Variants of a minibinder against a plant acylphosphatase

The starting design was a 75-residue minibinder that laid two helices against a helix and neighbouring loops of an acylphosphatase from Magnoliopsida. All structures and outcomes here were predicted computationally, and binding was never measured.

Target sequence: MTTTPHASLDSAPPSSSSSSNSKTVRVVIKGRVQGVFYRNWTVDNATELGLKGWVRNRRDGSVEALFSGDADTVQEMEQRCRRGPPAAMVTALQVFPCSDDPETNGFERKPTV

Starting design: DLAKEMKKAIILVIKKFFAKAKANGRTDIIKVNDELDDFYSRLVKKGGIKNPAKVTKEQLEKFIADADKAIAEYQ

Co-folded model of the target and the binder:
Amino acid sequence: MTTTPHASLDSAPPSSSSSSNSKTVRVVIKGRVQGVFYRNWTVDNATELGLKGWVRNRRDGSVEALFSGDADTVQEMEQRCRRGPPAAMVTALQVFPCSDDPETNGFERKPTV
Amino acid sequence: DLAKEMKKAIILVIKKFFAKAKANGRTDIIKVNDELDDFYSRLVKKGGIKNPAKVTKEQLEKFIADADKAIAEYQ
């Protein structure tokens, strides 16, 4: 009988301009991640990528960060954080969607909490 | 290769720094961790190291020498 020619499944969903979408995430990074230059590495990478936010150590031994910017760029930063700086060993990375806005500019290191 | 050598050097610098902090009786790990981060930042800037995975042999040797000197002076 009649077959559907090129199915509409071939038309990718037109969520077309992901690059114009901003997002903010809070990440918690666990492992051997303190005392290995993670915070300064994070500042350098986030600044290079043009992201806003912050990074800090937590007293429980984890590193916490907020990344805000272009959605694809934030996802790139998340992937970088899974590897971390050379001396780090990341065993877990949790990502939490976040509606909080960071300060207006830049990426900074915050005091340990 | 130089990238692996640099990674080994970074790990050794971290170990030496914490050993020196312990020998000096430092107990505030939060402050020592902050000082390590600042210490590392100064070393890589002084050596012109933008990417530890792409250091020259001269940058690696300078990093090690500068680190050993600065650790000896660390209080």

On binder helix 1, K7, I10, I14 and F18 covered a largely nonpolar patch formed by target G35, V36, F37 and P86, joined by L36 and Y40 from helix 2. Helix 2 also supplied the polar contacts: D34, D37 and D38 formed salt bridges with target R39, R109 or both, and S41 hydrogen-bonded to target N40. Each mutant was made from and compared with the reference, the best design up to that point. Residues belong to the binder unless marked as the target's.

1. The mutant I10->R, D37->T, D38->Q was far inferior by the score and was dropped. I10 had touched target F37 and P86, while the aspartates had paired with the target's arginines. No reliable pose emerged, plausibly because removing two negative charges and adding a positive one suited those arginines poorly.

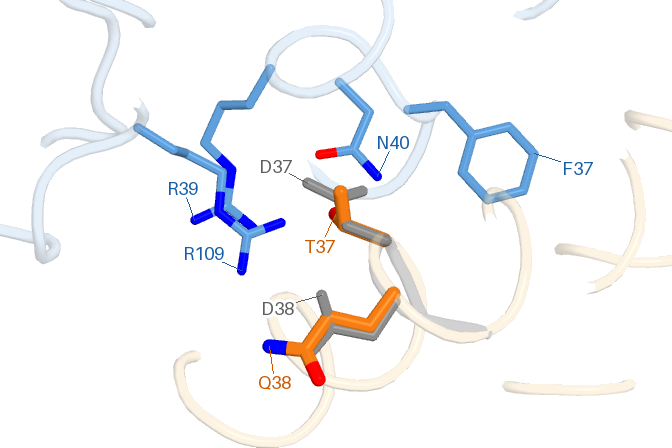
D37->T and D38->Q are overlaid on the reference pose near target F37, R39, N40 and R109, with old side chains gray, new ones orange and target residues blue. These views use one predicted model apiece and draw its polar contacts as dashes; the text goes by what most predictions agree on, which may be fewer bonds.

2. I10->V with D37->M was predicted to diminish binding greatly, leaving the reference unchanged. The model could not place this mutant with confidence. Methionine cannot reproduce the salt bridges from D37 to target R39 and R109, a likely cost, although the smaller valine may also have contributed.

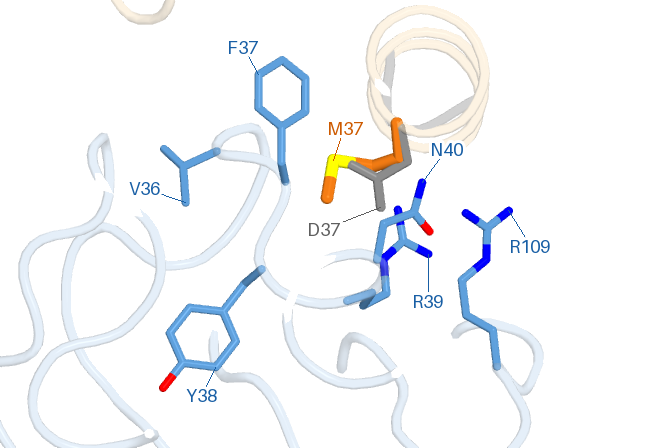
D37->M is overlaid on the reference pose beside target R39, N40 and R109.

3. With D1->S and I10->E, the design was far more likely to bind, by the model, and became the reference. Position 1, in a loop, made no lasting target contact in either form. E10 still lay against target F37 but no longer against target P86, and Y40 gained packing with target N40. These small shifts did not explain so large a gain, and neither mutation was tested alone.

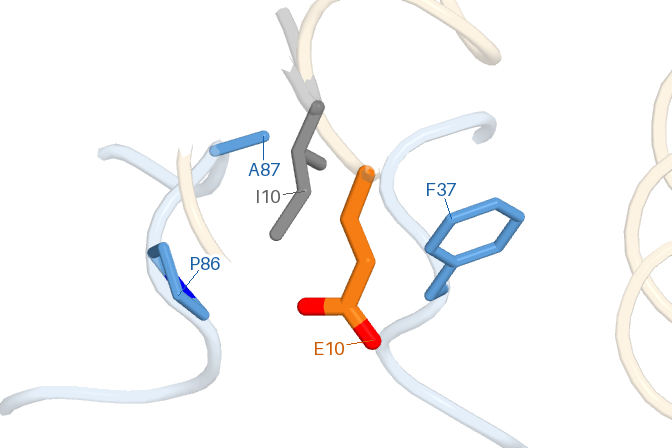
I10->E is shown with target F37, P86 and A87.

4. K7->L and D37->S gave a far inferior score and were not kept. K7 had rested on target P86, and D37 had bridged target R39 and R109. The mutant had no dependable pose, perhaps because a short, neutral serine could not hold the two arginines.

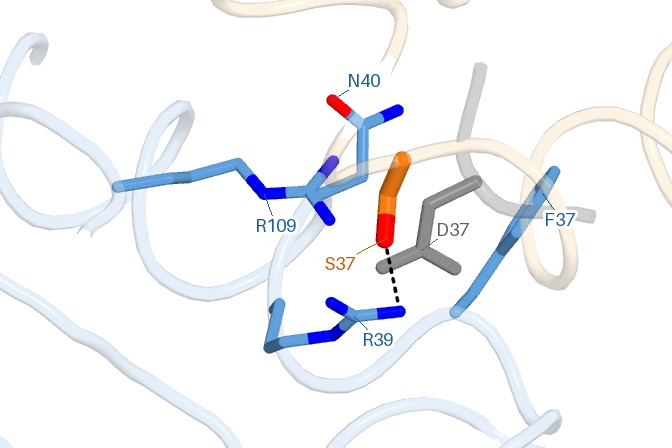
D37->S is shown with target F37, R39, N40 and R109.

5. Together, E10->F, F18->R and Y40->L were predicted to boost binding, and all three were carried forward. F10 reached target F37, P86 and A87, a nonpolar surface that probably suited a ring better than a carboxylate. R18 traded packing on target G35 for a hydrogen bond to the backbone of target Q34, and L40 touched target V36 and F37 in place of F37 and N40. Nearby, I14 and L36 lost contact with target F37, and N33 moved from target R39 to Q34 and G35.

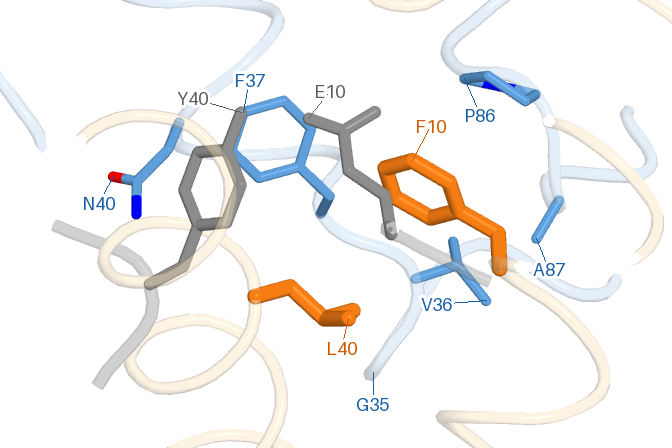
Y40->L and E10->F are shown with target V36, F37, N40, P86 and A87.

6. The pair F10->I and L36->K made binding much less likely, by the model, and was discarded. No trustworthy pose remained. The mutations removed the ring spanning target F37, P86 and A87 and put a charge where leucine had met target G35, either of which could have disrupted the nonpolar patch.

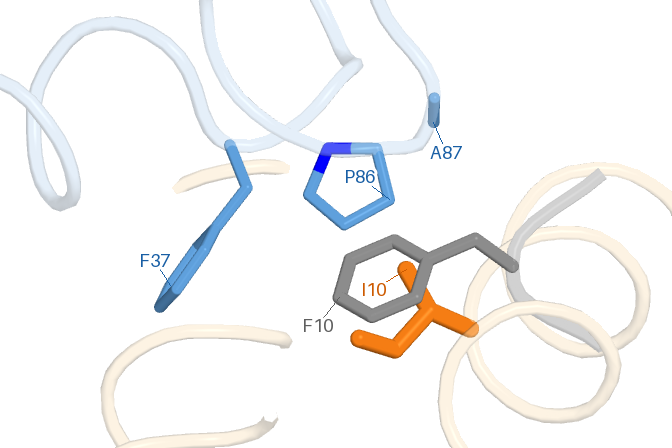
F10->I is shown with target F37, P86 and A87.

7. D34->H, D38->Y and V44->M, all on helix 2, were far inferior by the score, so the reference stood. D34 had bonded to target R39 and T112, whereas H34 only grazed that arginine. Y38 lost the salt bridge to target R109 and found no steady partner, while M44 touched target F37 as valine had. The loss of two salt bridges was the likeliest cause.

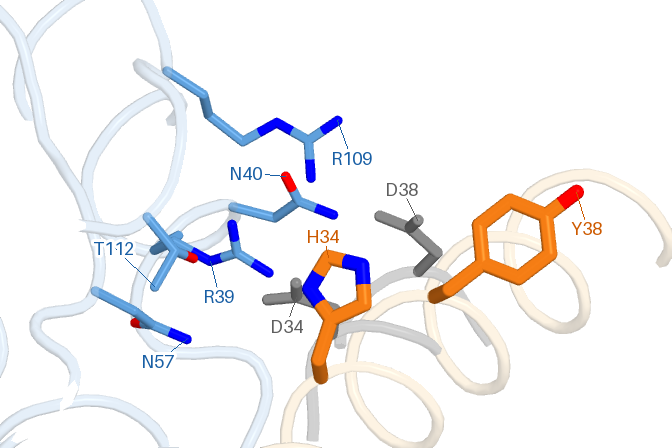
D34->H and D38->Y are shown with target R39, N40, R109 and T112.

8. Binding was predicted to diminish sharply with K7->I and R18->Q, and neither was retained. I7 still met target P86, but Q18 lost the hydrogen bond to the backbone of target Q34. F10 also came away from target P86, and S41 from target F37, suggesting a loosening beyond the mutated sites.

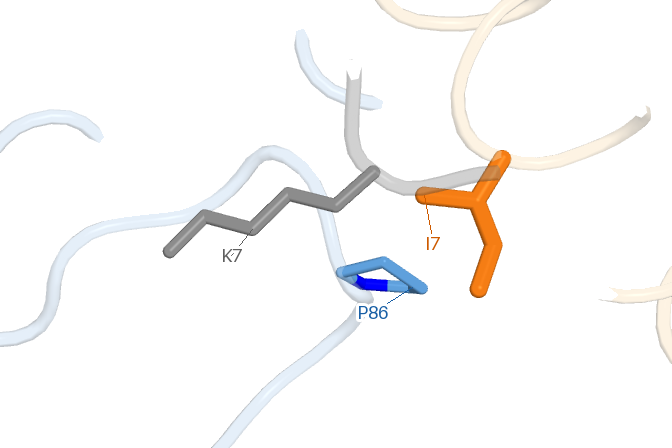
K7->I is shown with target P86.

9. The reversions R18->F and L40->Y were superior by the score and gave the new reference. F18 returned to target G35, and Y40 lay against target F37, N40 and W41, where leucine had reached V36 and F37. I14 and L36 regained target F37, and N33 its backbone hydrogen bond to target R39. This design differed from mutant 3 only by E10->F, so its advantage over that mutant belonged to the phenylalanine.

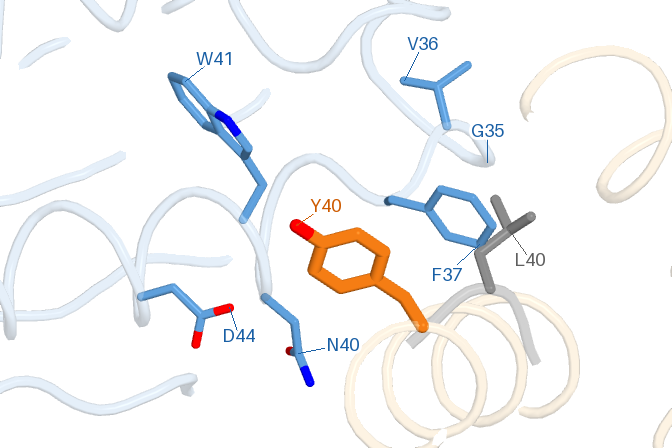
L40->Y is shown with target V36, F37, N40 and W41.

10. A mutant carrying D37->E and Y40->F was much less likely to bind, by the model, and was set aside. Although both mutations were conservative, its placement was uncertain. D37 had hydrogen-bonded to the backbone of target R39 and N40 while pairing with the arginine's charge, an arrangement that an extra methylene could have spoiled. The missing tyrosine hydroxyl may also have mattered.

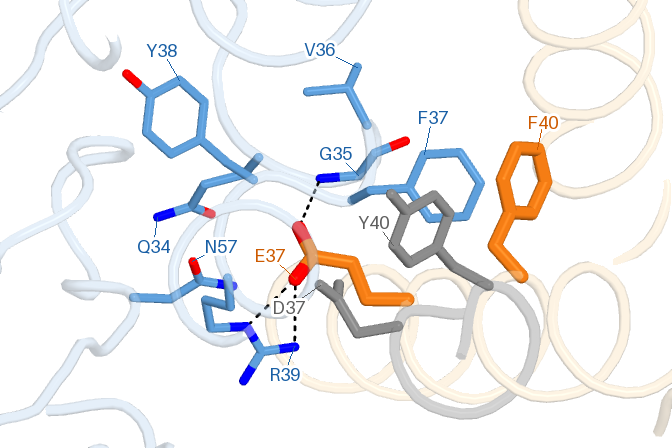
D37->E and Y40->F are shown with target G35, V36, F37, Y38 and R39.

11. F10->E with S41->A was inferior by the score, and the reference was kept. E10 held target F37 but not P86, and A41, lacking a hydroxyl, only brushed target N40 where serine had hydrogen-bonded. D37 also lost its bonds to the backbone of target R39 and N40. The result agreed with the earlier preference for F10 over E10, leaving the share of S41->A unclear.

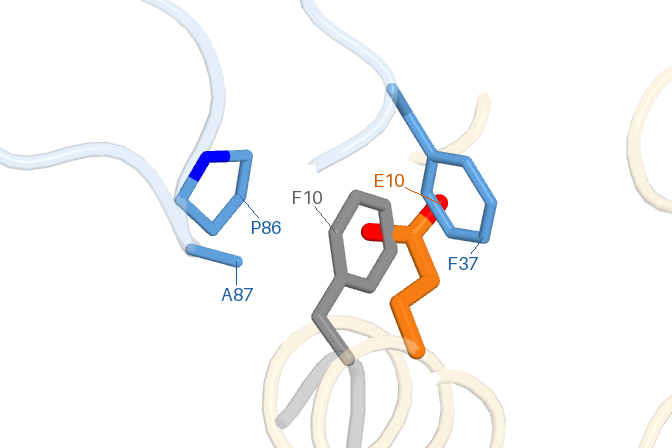
F10->E is shown with target F37, P86 and A87.

12. Combining F10->N and L36->E was predicted to diminish binding severely, and the mutant was rejected. The original side chains had flanked target F37 and touched target P86 and G35, respectively. Polar replacements probably suited this patch poorly, and the model found no convincing pose.

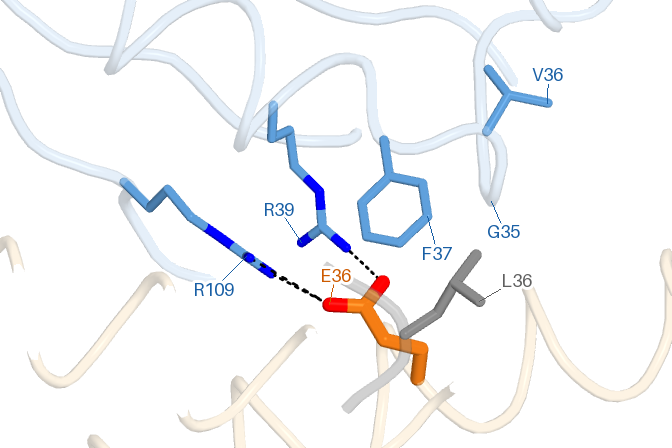
L36->E is shown with target G35, V36, F37 and R39.

13. By the score, the triple mutant F10->K, N33->F, D37->E was far inferior and did not replace the reference. It could not be positioned reliably. It lost the ring against target F37 and P86, added bulk where N33 had bonded to target R39, and lengthened the central aspartate, so no single cause could be assigned.

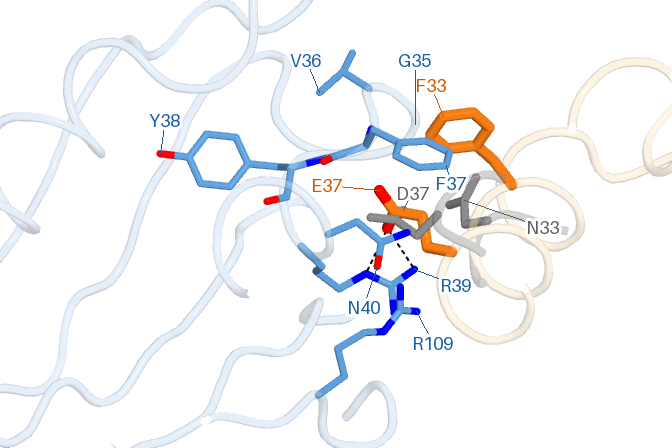
D37->E and N33->F are shown with target G35, F37, R39, N40 and R109.

14. K7->N, I30->H and D34->K left the design far less likely to bind, by the model, and were not adopted. K7 and I30 had touched target P86 and T112, respectively, and D34 had paired with target R39. The pose became uncertain, possibly because the reversed charge at position 34 repelled that arginine.

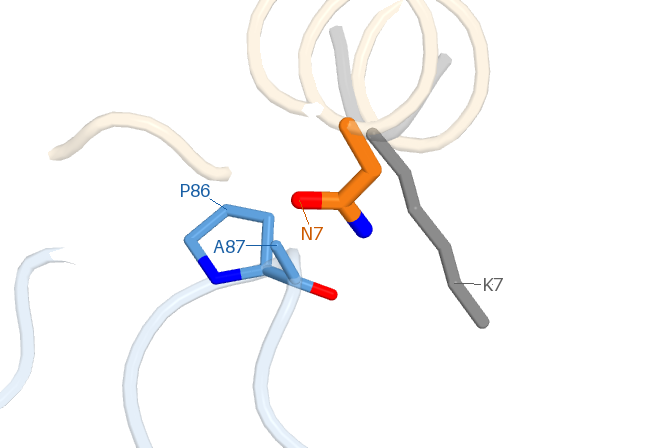
K7->N is overlaid on the reference pose near target P86 and A87.

15. The mutations D34->V, Y40->Q and P52->I were predicted to diminish binding greatly and were dropped. They removed a salt bridge to target R39, the ring lying on target F37, N40 and W41, and a loop proline that touched target P86. Any of these losses could have accounted for the lack of a well-defined pose.

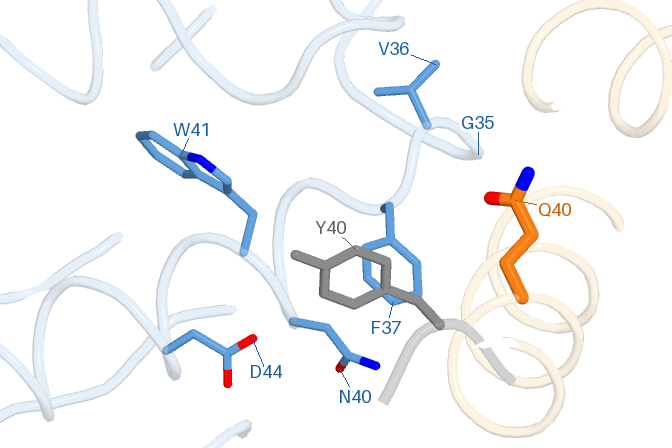
Y40->Q is shown with target F37, N40, W41 and D44.

16. On helix 1, I11->V and I14->W proved far inferior by the score, leaving the reference in place. V11 kept the contact with target A87, but W14 met target R32 instead of V36 and F37. F18 and L36 lost target G35 and F37, respectively, which suggested that tryptophan was too large for the space isoleucine had filled.

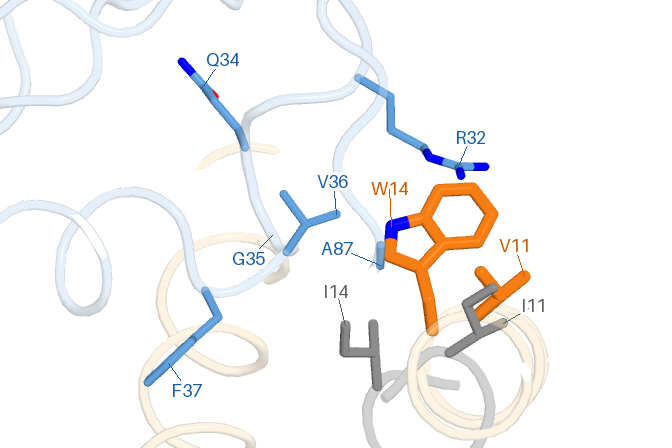
I14->W and I11->V are shown with target R32, V36, F37 and A87.

17. With F10->L and F18->W, binding was much less likely, by the model, and the reference stayed. L10 touched target F37 and P86 as phenylalanine had, whereas W18 scarcely reached target G35. D37 gained a salt bridge to target R109 but lost its packing on target F37 and its bonds to the backbone of target R39 and N40. The added charge pair apparently did not make up for a poorer fit.

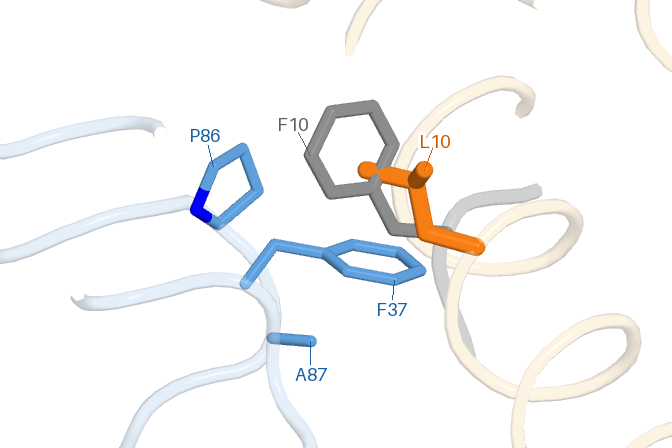
F10->L is shown with target F37, P86 and A87.

18. K7->L plus Y40->S was predicted to diminish binding sharply and was not kept. The model gave no secure placement. Serine was probably too small to cover target F37, N40 and W41 as tyrosine had, though the mutation beside target P86 may have added to the loss.

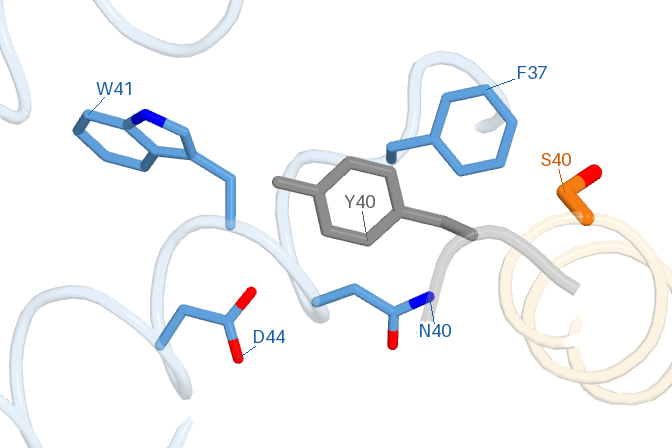
Y40->S is shown with target F37, N40, W41 and D44.

The best design overall was mutant 9, which differed from the start by D1->S and I10->F. It was far superior to the start by the score, and its interface was predicted with confidence.

Final design: SLAKEMKKAFILVIKKFFAKAKANGRTDIIKVNDELDDFYSRLVKKGGIKNPAKVTKEQLEKFIADADKAIAEYQ

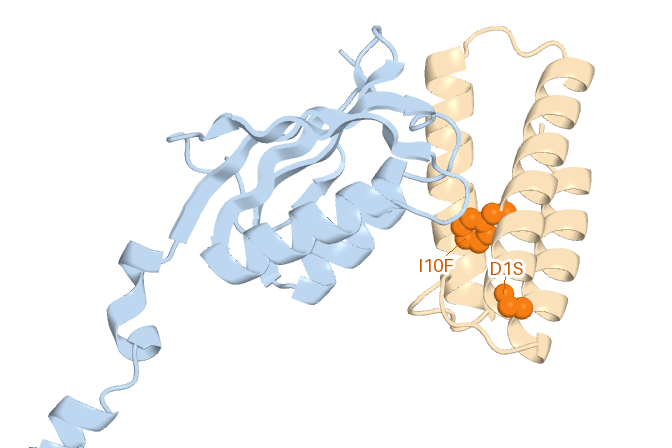
The final complex is shown with the target pale blue, the binder pale orange and side chains that differ from the start as orange spheres.

The predictions favored a binder that surrounded target F37 and the adjacent loops with nonpolar side chains: phenylalanine at positions 10 and 18, isoleucine at 14, leucine at 36 and tyrosine at 40. Beside this patch they favored acidic residues facing target R39 and R109, namely D34, D38 and especially D37, which also bonded to the target backbone. Every mutant that replaced D37, even with glutamate, lacked a reliable pose. K7 against target P86 and S41 bonded to target N40 rounded out the preferred surface.

The predictions disfavored neutralizing or reversing those acidic charges, placing a charge at position 36, introducing tryptophan at 14 or 18, and putting a smaller polar residue at 40. Because mutations came in groups, these preferences were largely inferred, and the clearest single-residue evidence was for phenylalanine over glutamate at position 10.